# Designing a minibinder for a Rieske 2Fe-2S protein

The target is a Rieske 2Fe-2S domain-containing protein from Bacteroidota.

Target sequence: MDRRTFIHHGFFACAALMTTSLLNSCASAAPLAATMEGDDLVLAPGAFTAADGTQKSSVVVSNDSLKRPIAVFRDPSGSYHAVLMRCTHRGAELRLTGDRFDCPAHGSAFDAQGAVLKGPASSPLRVLPVREQDGRLRISLKA

Starting binder: NKLKRIIRKVWKKYEDKLIDYWLYTDQEDFDEFLEDVFKKLKKDDDDDDDDDVSEEELDYMYDELYYLIQ

Predicted starting complex, target first:
Amino acid sequence: MDRRTFIHHGFFACAALMTTSLLNSCASAAPLAATMEGDDLVLAPGAFTAADGTQKSSVVVSNDSLKRPIAVFRDPSGSYHAVLMRCTHRGAELRLTGDRFDCPAHGSAFDAQGAVLKGPASSPLRVLPVREQDGRLRISLKA
Amino acid sequence: NKLKRIIRKVWKKYEDKLIDYWLYTDQEDFDEFLEDVFKKLKKDDDDDDDDDVSEEELDYMYDELYYLIQ
Repeated sequence: MDRRTFIHHGFFACAALMTTSLLNSCASAAPLAATMEGDDLVLAPGAFTAADGTQKSSVVVSNDSLKRPIAVFRDPSGSYHAVLMRCTHRGAELRLTGDRFDCPAHGSAFDAQGAVLKGPASSPLRVLPVREQDGRLRISLKA
Repeated sequence: NKLKRIIRKVWKKYEDKLIDYWLYTDQEDFDEFLEDVFKKLKKDDDDDDDDDVSEEELDYMYDELYYLIQ
């Protein structure tokens, strides 16, 4: 049998919960498809609403024309900002875990505002304006 | 320095394309675009046309281009 978890009945339940927690902590949400309208990305209504009705603090969105996804954050103030997930060192795609971006190419890291936490990148990520229009969020790609 | 002048010429000539390339191309395609354009502009400024773009030059170009595409 599997003894990796040092576990018997009581610890076995804890190990199973810990395994579930590890999977949750390692999982990143699949990107949501967003619609391109001119130079804007438009999010579907309810993009930040989870299946259980709770509000997410961030989502990752994509569109077939973009080679890098965009993270959109809901700030505590109720406003939003977006961050292009393209590393400023050499353009590699970033990964978002919680509120931190990491670059798998050379190990750069950035915070949720795009500020550099760890080099070799030396410049912040591109931050994009988000506005609400007709109940939908719009990300301006060139502003 | 010389690279900074070349980058400013690239920006002046290609600025809308640079923003589009940063948004719509992957890392490899963007590197190729920068290398091709910089080789052409270095050739115009120098008699020596043998130069590949070094990794140090690419790093410098990325740092300057971030500033310009803001």

All structures and outcomes here are computed predictions, not experimental measurements.

## Round 1

Problem: In the binder's helix 1, D20 forms a salt bridge with target K142, and Y24 rests against target S65 and L66. Does D20E+Y24S undermine the starting design's predicted binding?

Solution: Yes, it is predicted to undermine it. The variant cannot be placed reliably on the target. A longer acid may fit K142 less well, or serine may leave L66 uncovered, but the two effects cannot be separated.

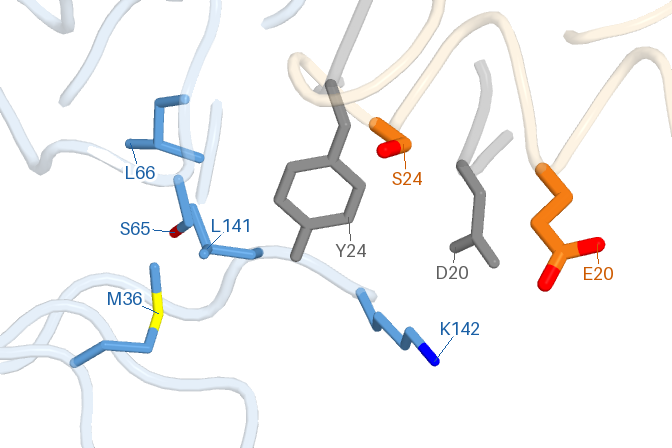
D20E+Y24S near target S65, L66 and K142, with old side chains gray, new ones orange and target residues blue. Each close-up shows one of several predicted models, with close polar atoms joined by dashes; the text goes by what most predictions agree on, which may be fewer bonds.

## Round 2

Problem: Binder Y24 lies against target S65 and L66, while binder loop residue D26 touches target K67 and makes a backbone hydrogen bond to R86. True or false: Y24L+D26R weakens predicted binding.

Solution: True, predicted binding becomes far weaker, and no dependable complex emerges. Swapping an acid for arginine beside the positive target residues K67 and R86 may cause repulsion, though Y24L could contribute.

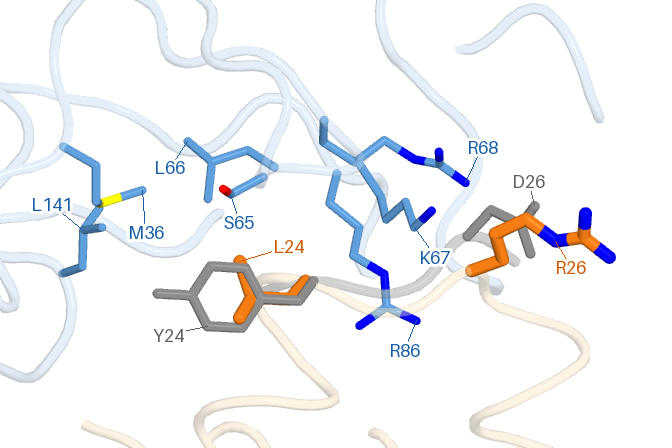
Y24L+D26R with target S65, L66, K67 and R86.

## Round 3

Problem: Y62, in the binder's helix 3, leans on target H89 and R90. Is predicted binding diminished in the Y62I variant?

Solution: Yes, modelled binding is diminished, and the binder's position becomes uncertain. A flat aromatic ring probably suits the histidine and arginine better than short, branched isoleucine does.

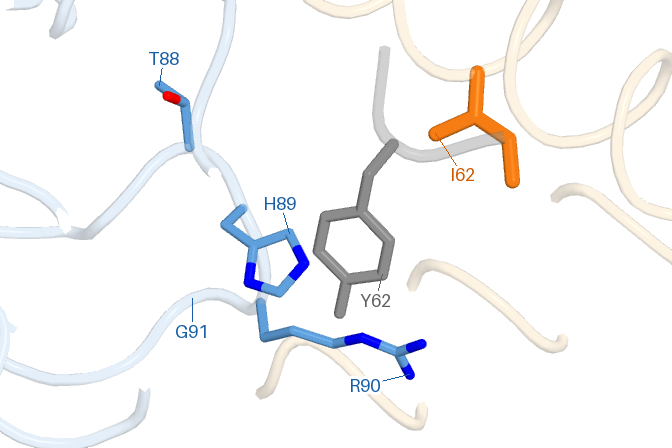
Y62I beside target H89 and R90.

## Round 4

Problem: In the binder's helix 1, L23 sits against target L141 and K142, and its neighbor Y24 against target S65 and L66. Tell me whether L23M+Y24S affects predicted binding.

Solution: It seems to: predicted binding weakens, with no trustworthy arrangement to inspect. Y24S also appeared in round 1, making it a suspect, but flexible methionine may also fill leucine's space less snugly.

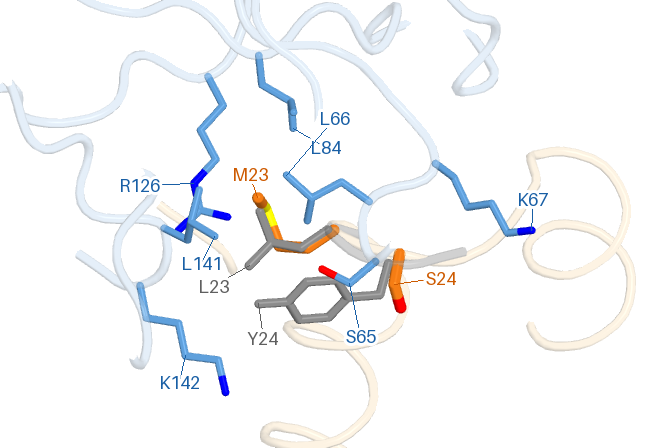
L23M+Y24S with target S65, L66, L141 and K142.

## Round 5

Problem: Binder Y24 contacts target S65 and L66, and the backbone of binder loop residue T25 hydrogen-bonds to target R86. Would you estimate that Y24E+T25E strengthens, weakens or preserves binding?

Solution: Weakens, by the computed estimate. The new contacts are too uncertain to describe. Adjacent glutamates in an already acidic stretch might repel each other and disturb the loop that meets target R86.

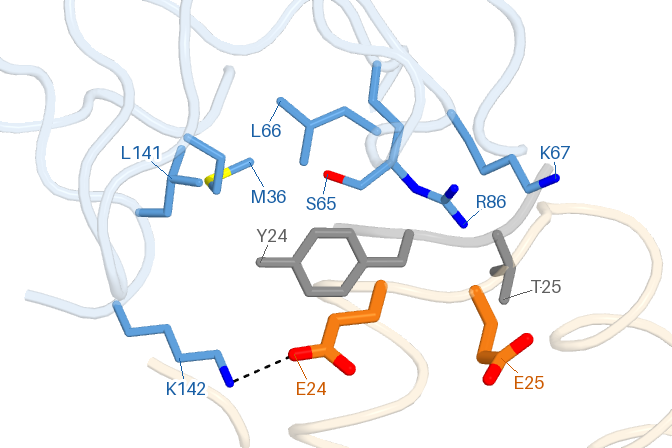
Y24E+T25E near target S65, L66 and R86.

## Round 6

Problem: Binder L23 nestles against target L141 and K142. True or false: compared with the best design so far, L23E changes predicted binding very little.

Solution: False; predicted binding deteriorates, and the binder finds no convincing placement. This lone replacement suggests that the position needs a nonpolar side chain, since taking a charge out of water to sit against a leucine is costly.

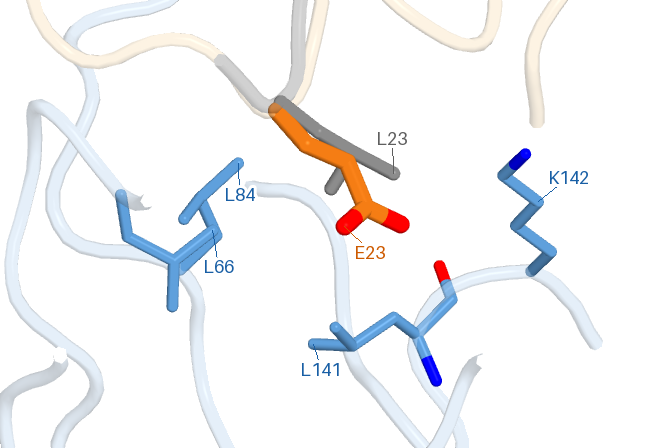
L23E laid onto the earlier design's pose, with target L66, L84, L141 and K142.

## Round 7

Problem: W22, in the binder's helix 1, covers target R86, T88 and G91 and makes a backbone hydrogen bond to R86. Binder Y24 touches target S65 and L66. Does W22Y+Y24E undermine predicted binding?

Solution: No, it keeps pace in the prediction, though it is not carried forward. Binder Y22 retains the backbone bond and contacts target L84 and R86, while binder E24 only grazes target S65 and K67. Binder L23 leaves target L141 and K142 for L84 and a backbone bond with K67, and binder Q27 bonds to target R86. These gains may offset the lost packing, so tyrosine at 24 is apparently not indispensable.

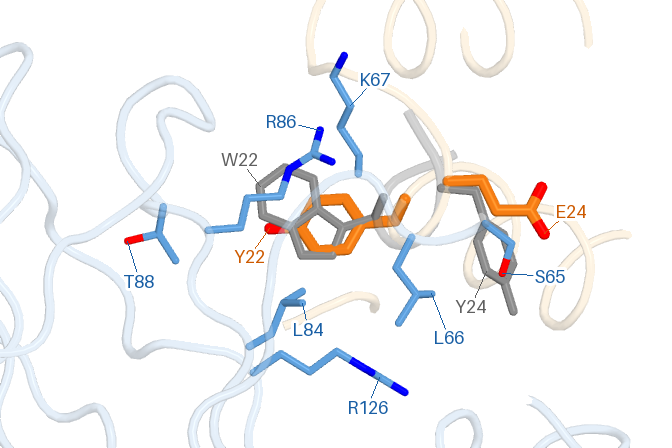
W22Y+Y24E with target S65, K67, L84 and R86.

## Round 8

Problem: Binder I19, in helix 1, touches target K142, and binder D63, in helix 3, hydrogen-bonds to target S122. True or false: I19A+D63S makes a weaker predicted binder.

Solution: False; its modelled binding barely shifts, and the starting design stays. Binder A19 makes a backbone hydrogen bond to target R126 as binder I69 loses its own, and binder S63 merely brushes target S122 and S123. Binder L23 trades target K142 for L84. The gains and losses may roughly cancel.

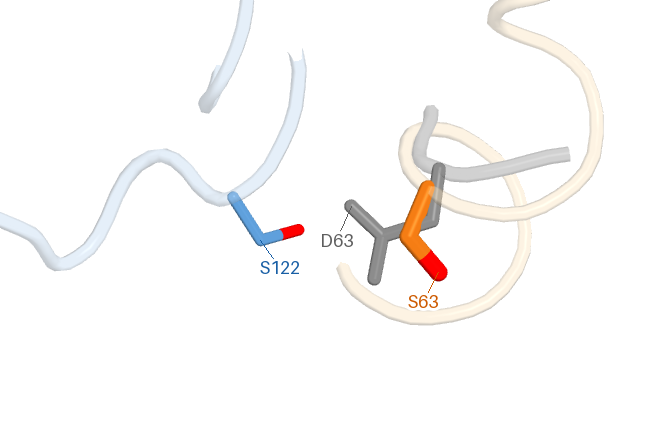
D63S beside target S122.

## Round 9

Problem: On helix 3, binder Y62 meets target H89 and R90. Binder Y66 lies across target T88, S123 and P124 and hydrogen-bonds to the P124 backbone. Is predicted binding diminished in Y62D+Y66T?

Solution: Yes, it is greatly diminished in the prediction, and no reliable complex forms. Two small polar side chains probably cannot cover the surface that the rings did. The share due to Y66T is unknown.

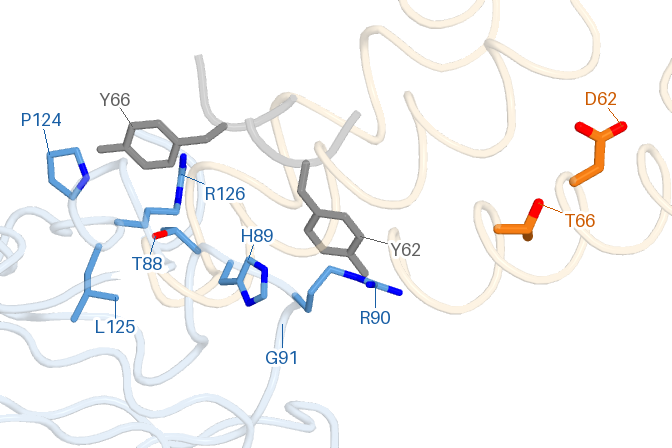
Y62D+Y66T laid onto the earlier design's pose, with target T88, H89, R90 and P124.

## Round 10

Problem: W11, in the binder's helix 1, has no lasting contact with the target. Tell me whether W11A affects predicted binding.

Solution: It seems to: predicted binding improves, and W11A is carried forward. A11 makes no lasting contact either. Elsewhere, binder Q27 gains a hydrogen bond to target R68 and binder Y62 gains one to the backbone of target R90, while binder D59 loses its bond to target H89. Alanine favors helices and may help the fold settle, but the contacts offer no direct explanation.

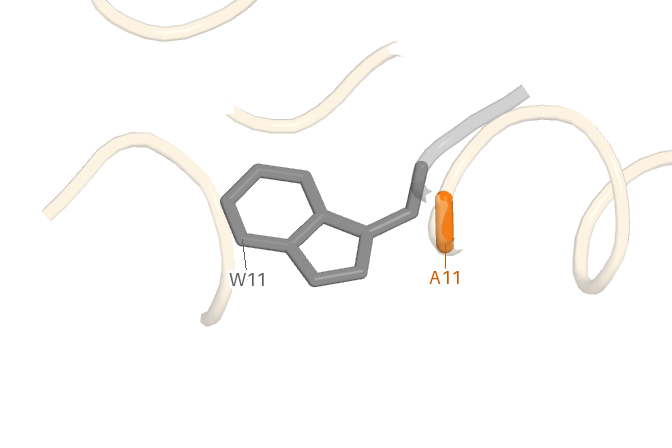
W11A, with no target residue near enough to draw.

## Round 11

Problem: Binder W22 and T25 both make backbone hydrogen bonds to target R86, and the tryptophan also lies against target R86, C87, T88 and G91. What is your best estimate: does W22M+T25A strengthen, weaken or preserve binding?

Solution: Strengthens, by the computed estimate, and both replacements join the best design so far. Both backbone bonds survive, although the ring's packing disappears. Binder L23 gains contact with target L66 and a backbone-to-backbone bond with K67, and binder I19 reaches target R126. Binder D26 loses its bond to target R86, and binder Q27 releases target R68 and G91. Slimmer side chains may let the end of helix 1 seat better, though neither replacement can be credited alone.

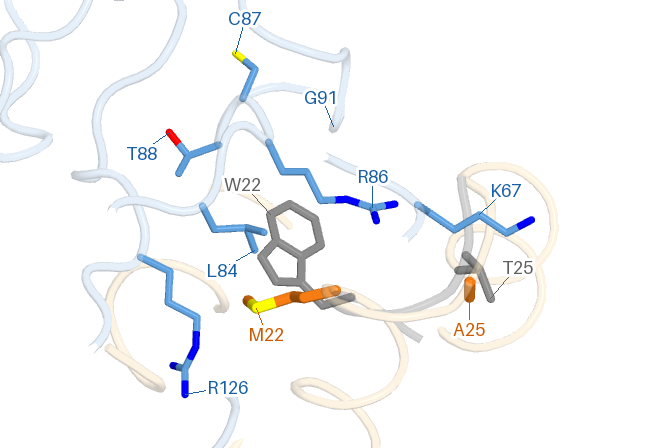
W22M+T25A with target K67, R86, T88 and G91.

## Round 12

Problem: N1, the binder's first residue, does not consistently touch the target. True or false: compared with the best design so far, N1S changes predicted binding very little.

Solution: True, the prediction is about the same, and N1S is not kept. Serine likewise makes no consistent contact. A hydrogen bond from binder Y66 to target R86 disappears, apparently at little cost.

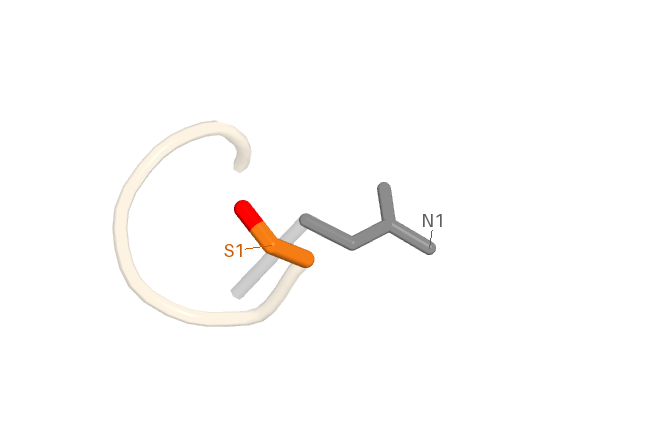
N1S, with no target residue within drawing range.

## Round 13

Problem: Binder I19 now rests on target R126, while binder Y67, in helix 3, skims target S123 and P124. Does I19Y+Y67W undermine the predicted binding of the best design so far?

Solution: Yes, the pair is predicted to undermine it. Binder Y19 contacts target R126 and A143, binder W67 settles against target S123 and P124, and binder M22 reaches target R126. However, binder L23 loses target K142, and binder Y66 loses its bond to target R86. The larger rings may gain local contact at the expense of the overall fit.

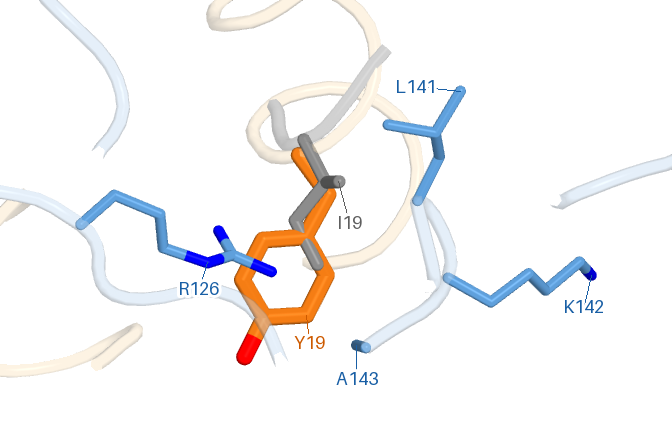
I19Y near target R126, K142 and A143.

## Round 14

Problem: Binder M22 makes a backbone hydrogen bond to target R86. Binder Q27, in helix 2, hydrogen-bonds to target R86 and the R90 backbone. True or false: M22W+Q27D weakens predicted binding.

Solution: True, modelled binding becomes much weaker, and the binder's placement is unresolved. Aspartate is shorter than glutamine and lacks its hydrogen-bond donor, so it may fail to bridge those target residues. Tryptophan was accommodated in earlier designs, but could fit poorly in this one.

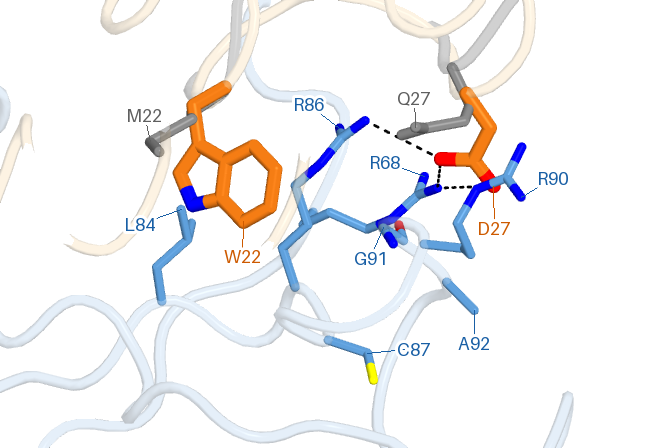
M22W+Q27D with target R86, R90 and G91.

## Round 15

Problem: Binder E35, in helix 2, has no persistent target contact, and binder D63 hydrogen-bonds to target S122 and S123. Is predicted binding diminished in E35R+D63Q?

Solution: No; predicted binding is enhanced, and both replacements are kept. Binder Q63 lies against target A121 and S122, hydrogen-bonds to the side chain and backbone of S122, and retains a backbone bond to S123. Binder Y66 loses its bond to target R86. Glutamine's reach may suit this target loop, although binder R35, still without persistent contact, might help by easing repulsion within the acidic binder.

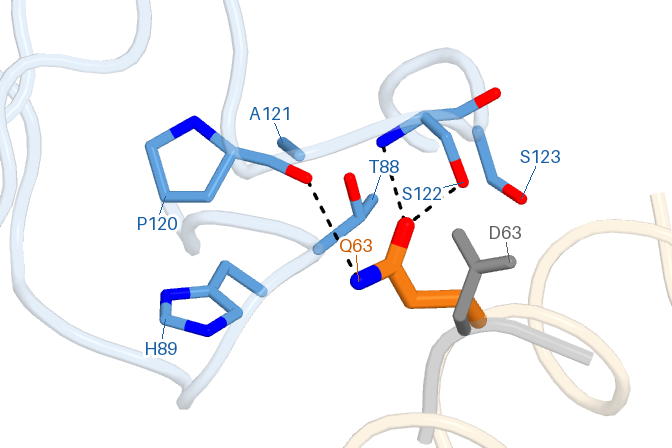
D63Q beside target A121, S122 and S123.

## Round 16

Problem: I69, at the end of the binder's helix 3, makes a backbone hydrogen bond to target R126. Tell me whether I69T affects predicted binding.

Solution: It seems to: computed binding weakens. T69 keeps that bond, while target R86 regains its bond from binder Y66 and loses one from the backbone of binder Y21. The local contacts do not explain the decline; threonine may support the helix less well.

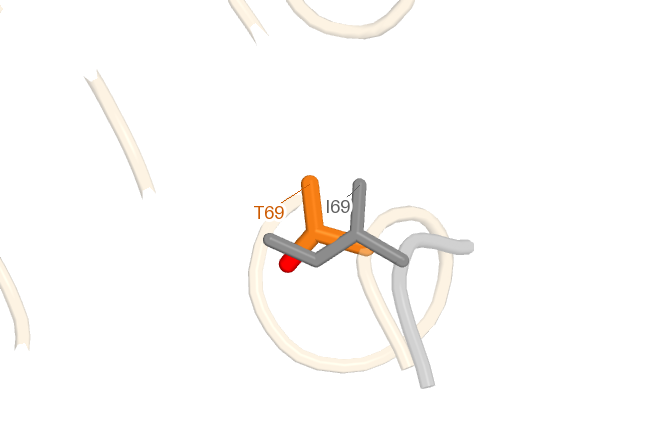
I69T, with no target residue close enough to show.

## Round 17

Problem: Binder Y62 lies against target R90, and the backbone of binder I69 bonds to target R126. Would you estimate that Y62R+I69T strengthens, weakens or preserves binding?

Solution: Weakens, by this prediction. Binder T69 keeps the backbone bond. Binder R62 hydrogen-bonds to the backbone of target H89 but brings a positive charge close to target R90. Repulsion is plausible, though I69T was already unfavorable alone.

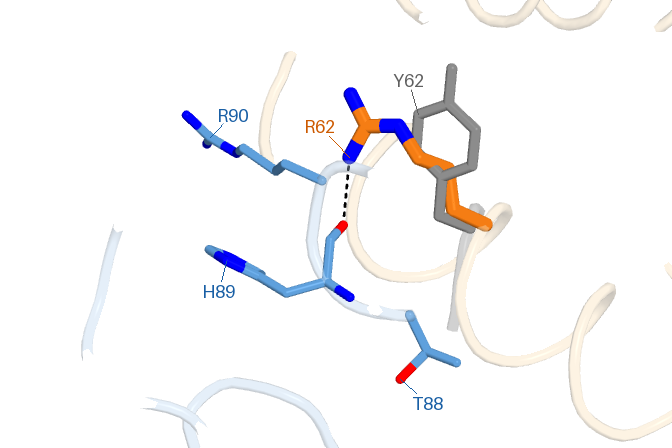
Y62R with target T88, H89 and R90.

## Round 18

Problem: Binder M22 holds target R86 through a backbone bond, and binder Y24 touches target L66. True or false: M22W+Y24T changes predicted binding very little.

Solution: False; predicted binding deteriorates sharply, leaving no credible arrangement. Together with round 14, this suggests that tryptophan no longer suits position 22, but neither round isolates it. Branched threonine might also distort the end of helix 1.

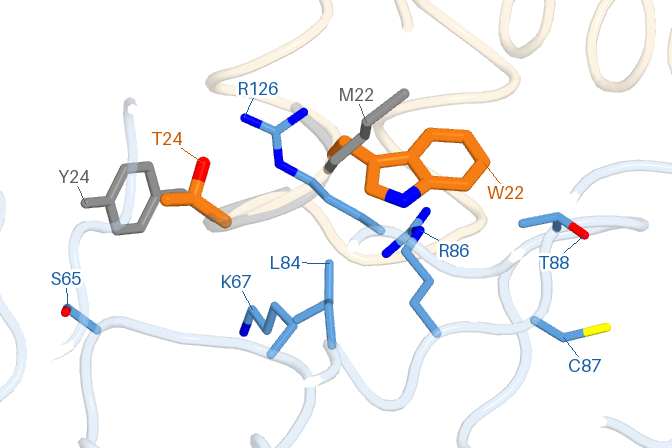
M22W+Y24T near target S65, K67 and R86.

## Round 19

Problem: Q70, at the binder's C terminus, hydrogen-bonds to the backbone of target P124. Does Q70W undermine the predicted binding of the best design so far?

Solution: Yes, it is predicted to undermine it severely. Binder W70 gives up that bond to lie against target R126, which binder I19 no longer touches. Bonds from binder Y21 to target R86 and from binder Q63 to the target S122 backbone also vanish, while binder D26 gains a salt bridge with target K67. The bulky ring may displace binder I19 and shift the interface.

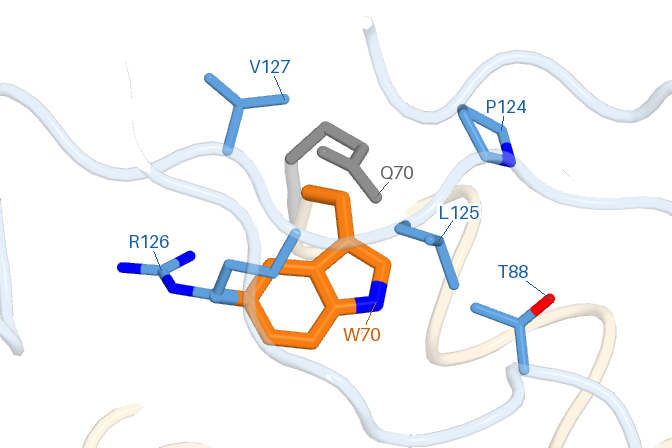
Q70W with target P124, R126 and V127.

## The best design and what the target favors

The best design carries W11A+W22M+T25A+E35R+D63Q. It is predicted to bind far better than the starting design, with moderate confidence in its modelled interface.

Final binder: NKLKRIIRKVAKKYEDKLIDYMLYADQEDFDEFLRDVFKKLKKDDDDDDDDDVSEEELDYMYQELYYLIQ

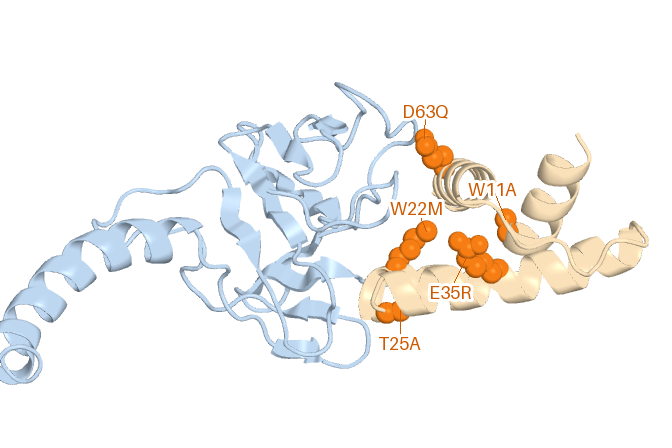
The final complex, with the target pale blue, the binder pale orange and side chains that differ from the start as orange spheres.

At the end of the binder's helix 1, the predictions favor a nonpolar anchor beside a run of backbone hydrogen bonds. Binder L23 sits among target L66, L84, L141 and K142, with binder Y24 also covering target L66. The backbones of binder Y21, M22 and A25 engage target R86. Methionine at 22 and alanine at 25 are favored as a pair, as is alanine at 11 on its own, away from the interface.

Around target R90, the predictions favor tyrosine at binder position 62 and probably glutamine at 27. Binder D31, E55 and D59 form salt bridges with that arginine, although none was varied. Further along, they favor keeping binder Y66 against target T88, isoleucine at 69, and glutamines at 63 and 70 that can bond to the target loop from S122 to P124. The gain with Q63 came together with E35R.

The predictions argue against glutamate at binder position 23, isoleucine at 62, threonine at 69 and especially tryptophan at 70. Less directly, paired replacements warn against placing arginine near target K67, R86 or R90, enlarging binder positions 19 and 67 together, and restoring tryptophan at 22.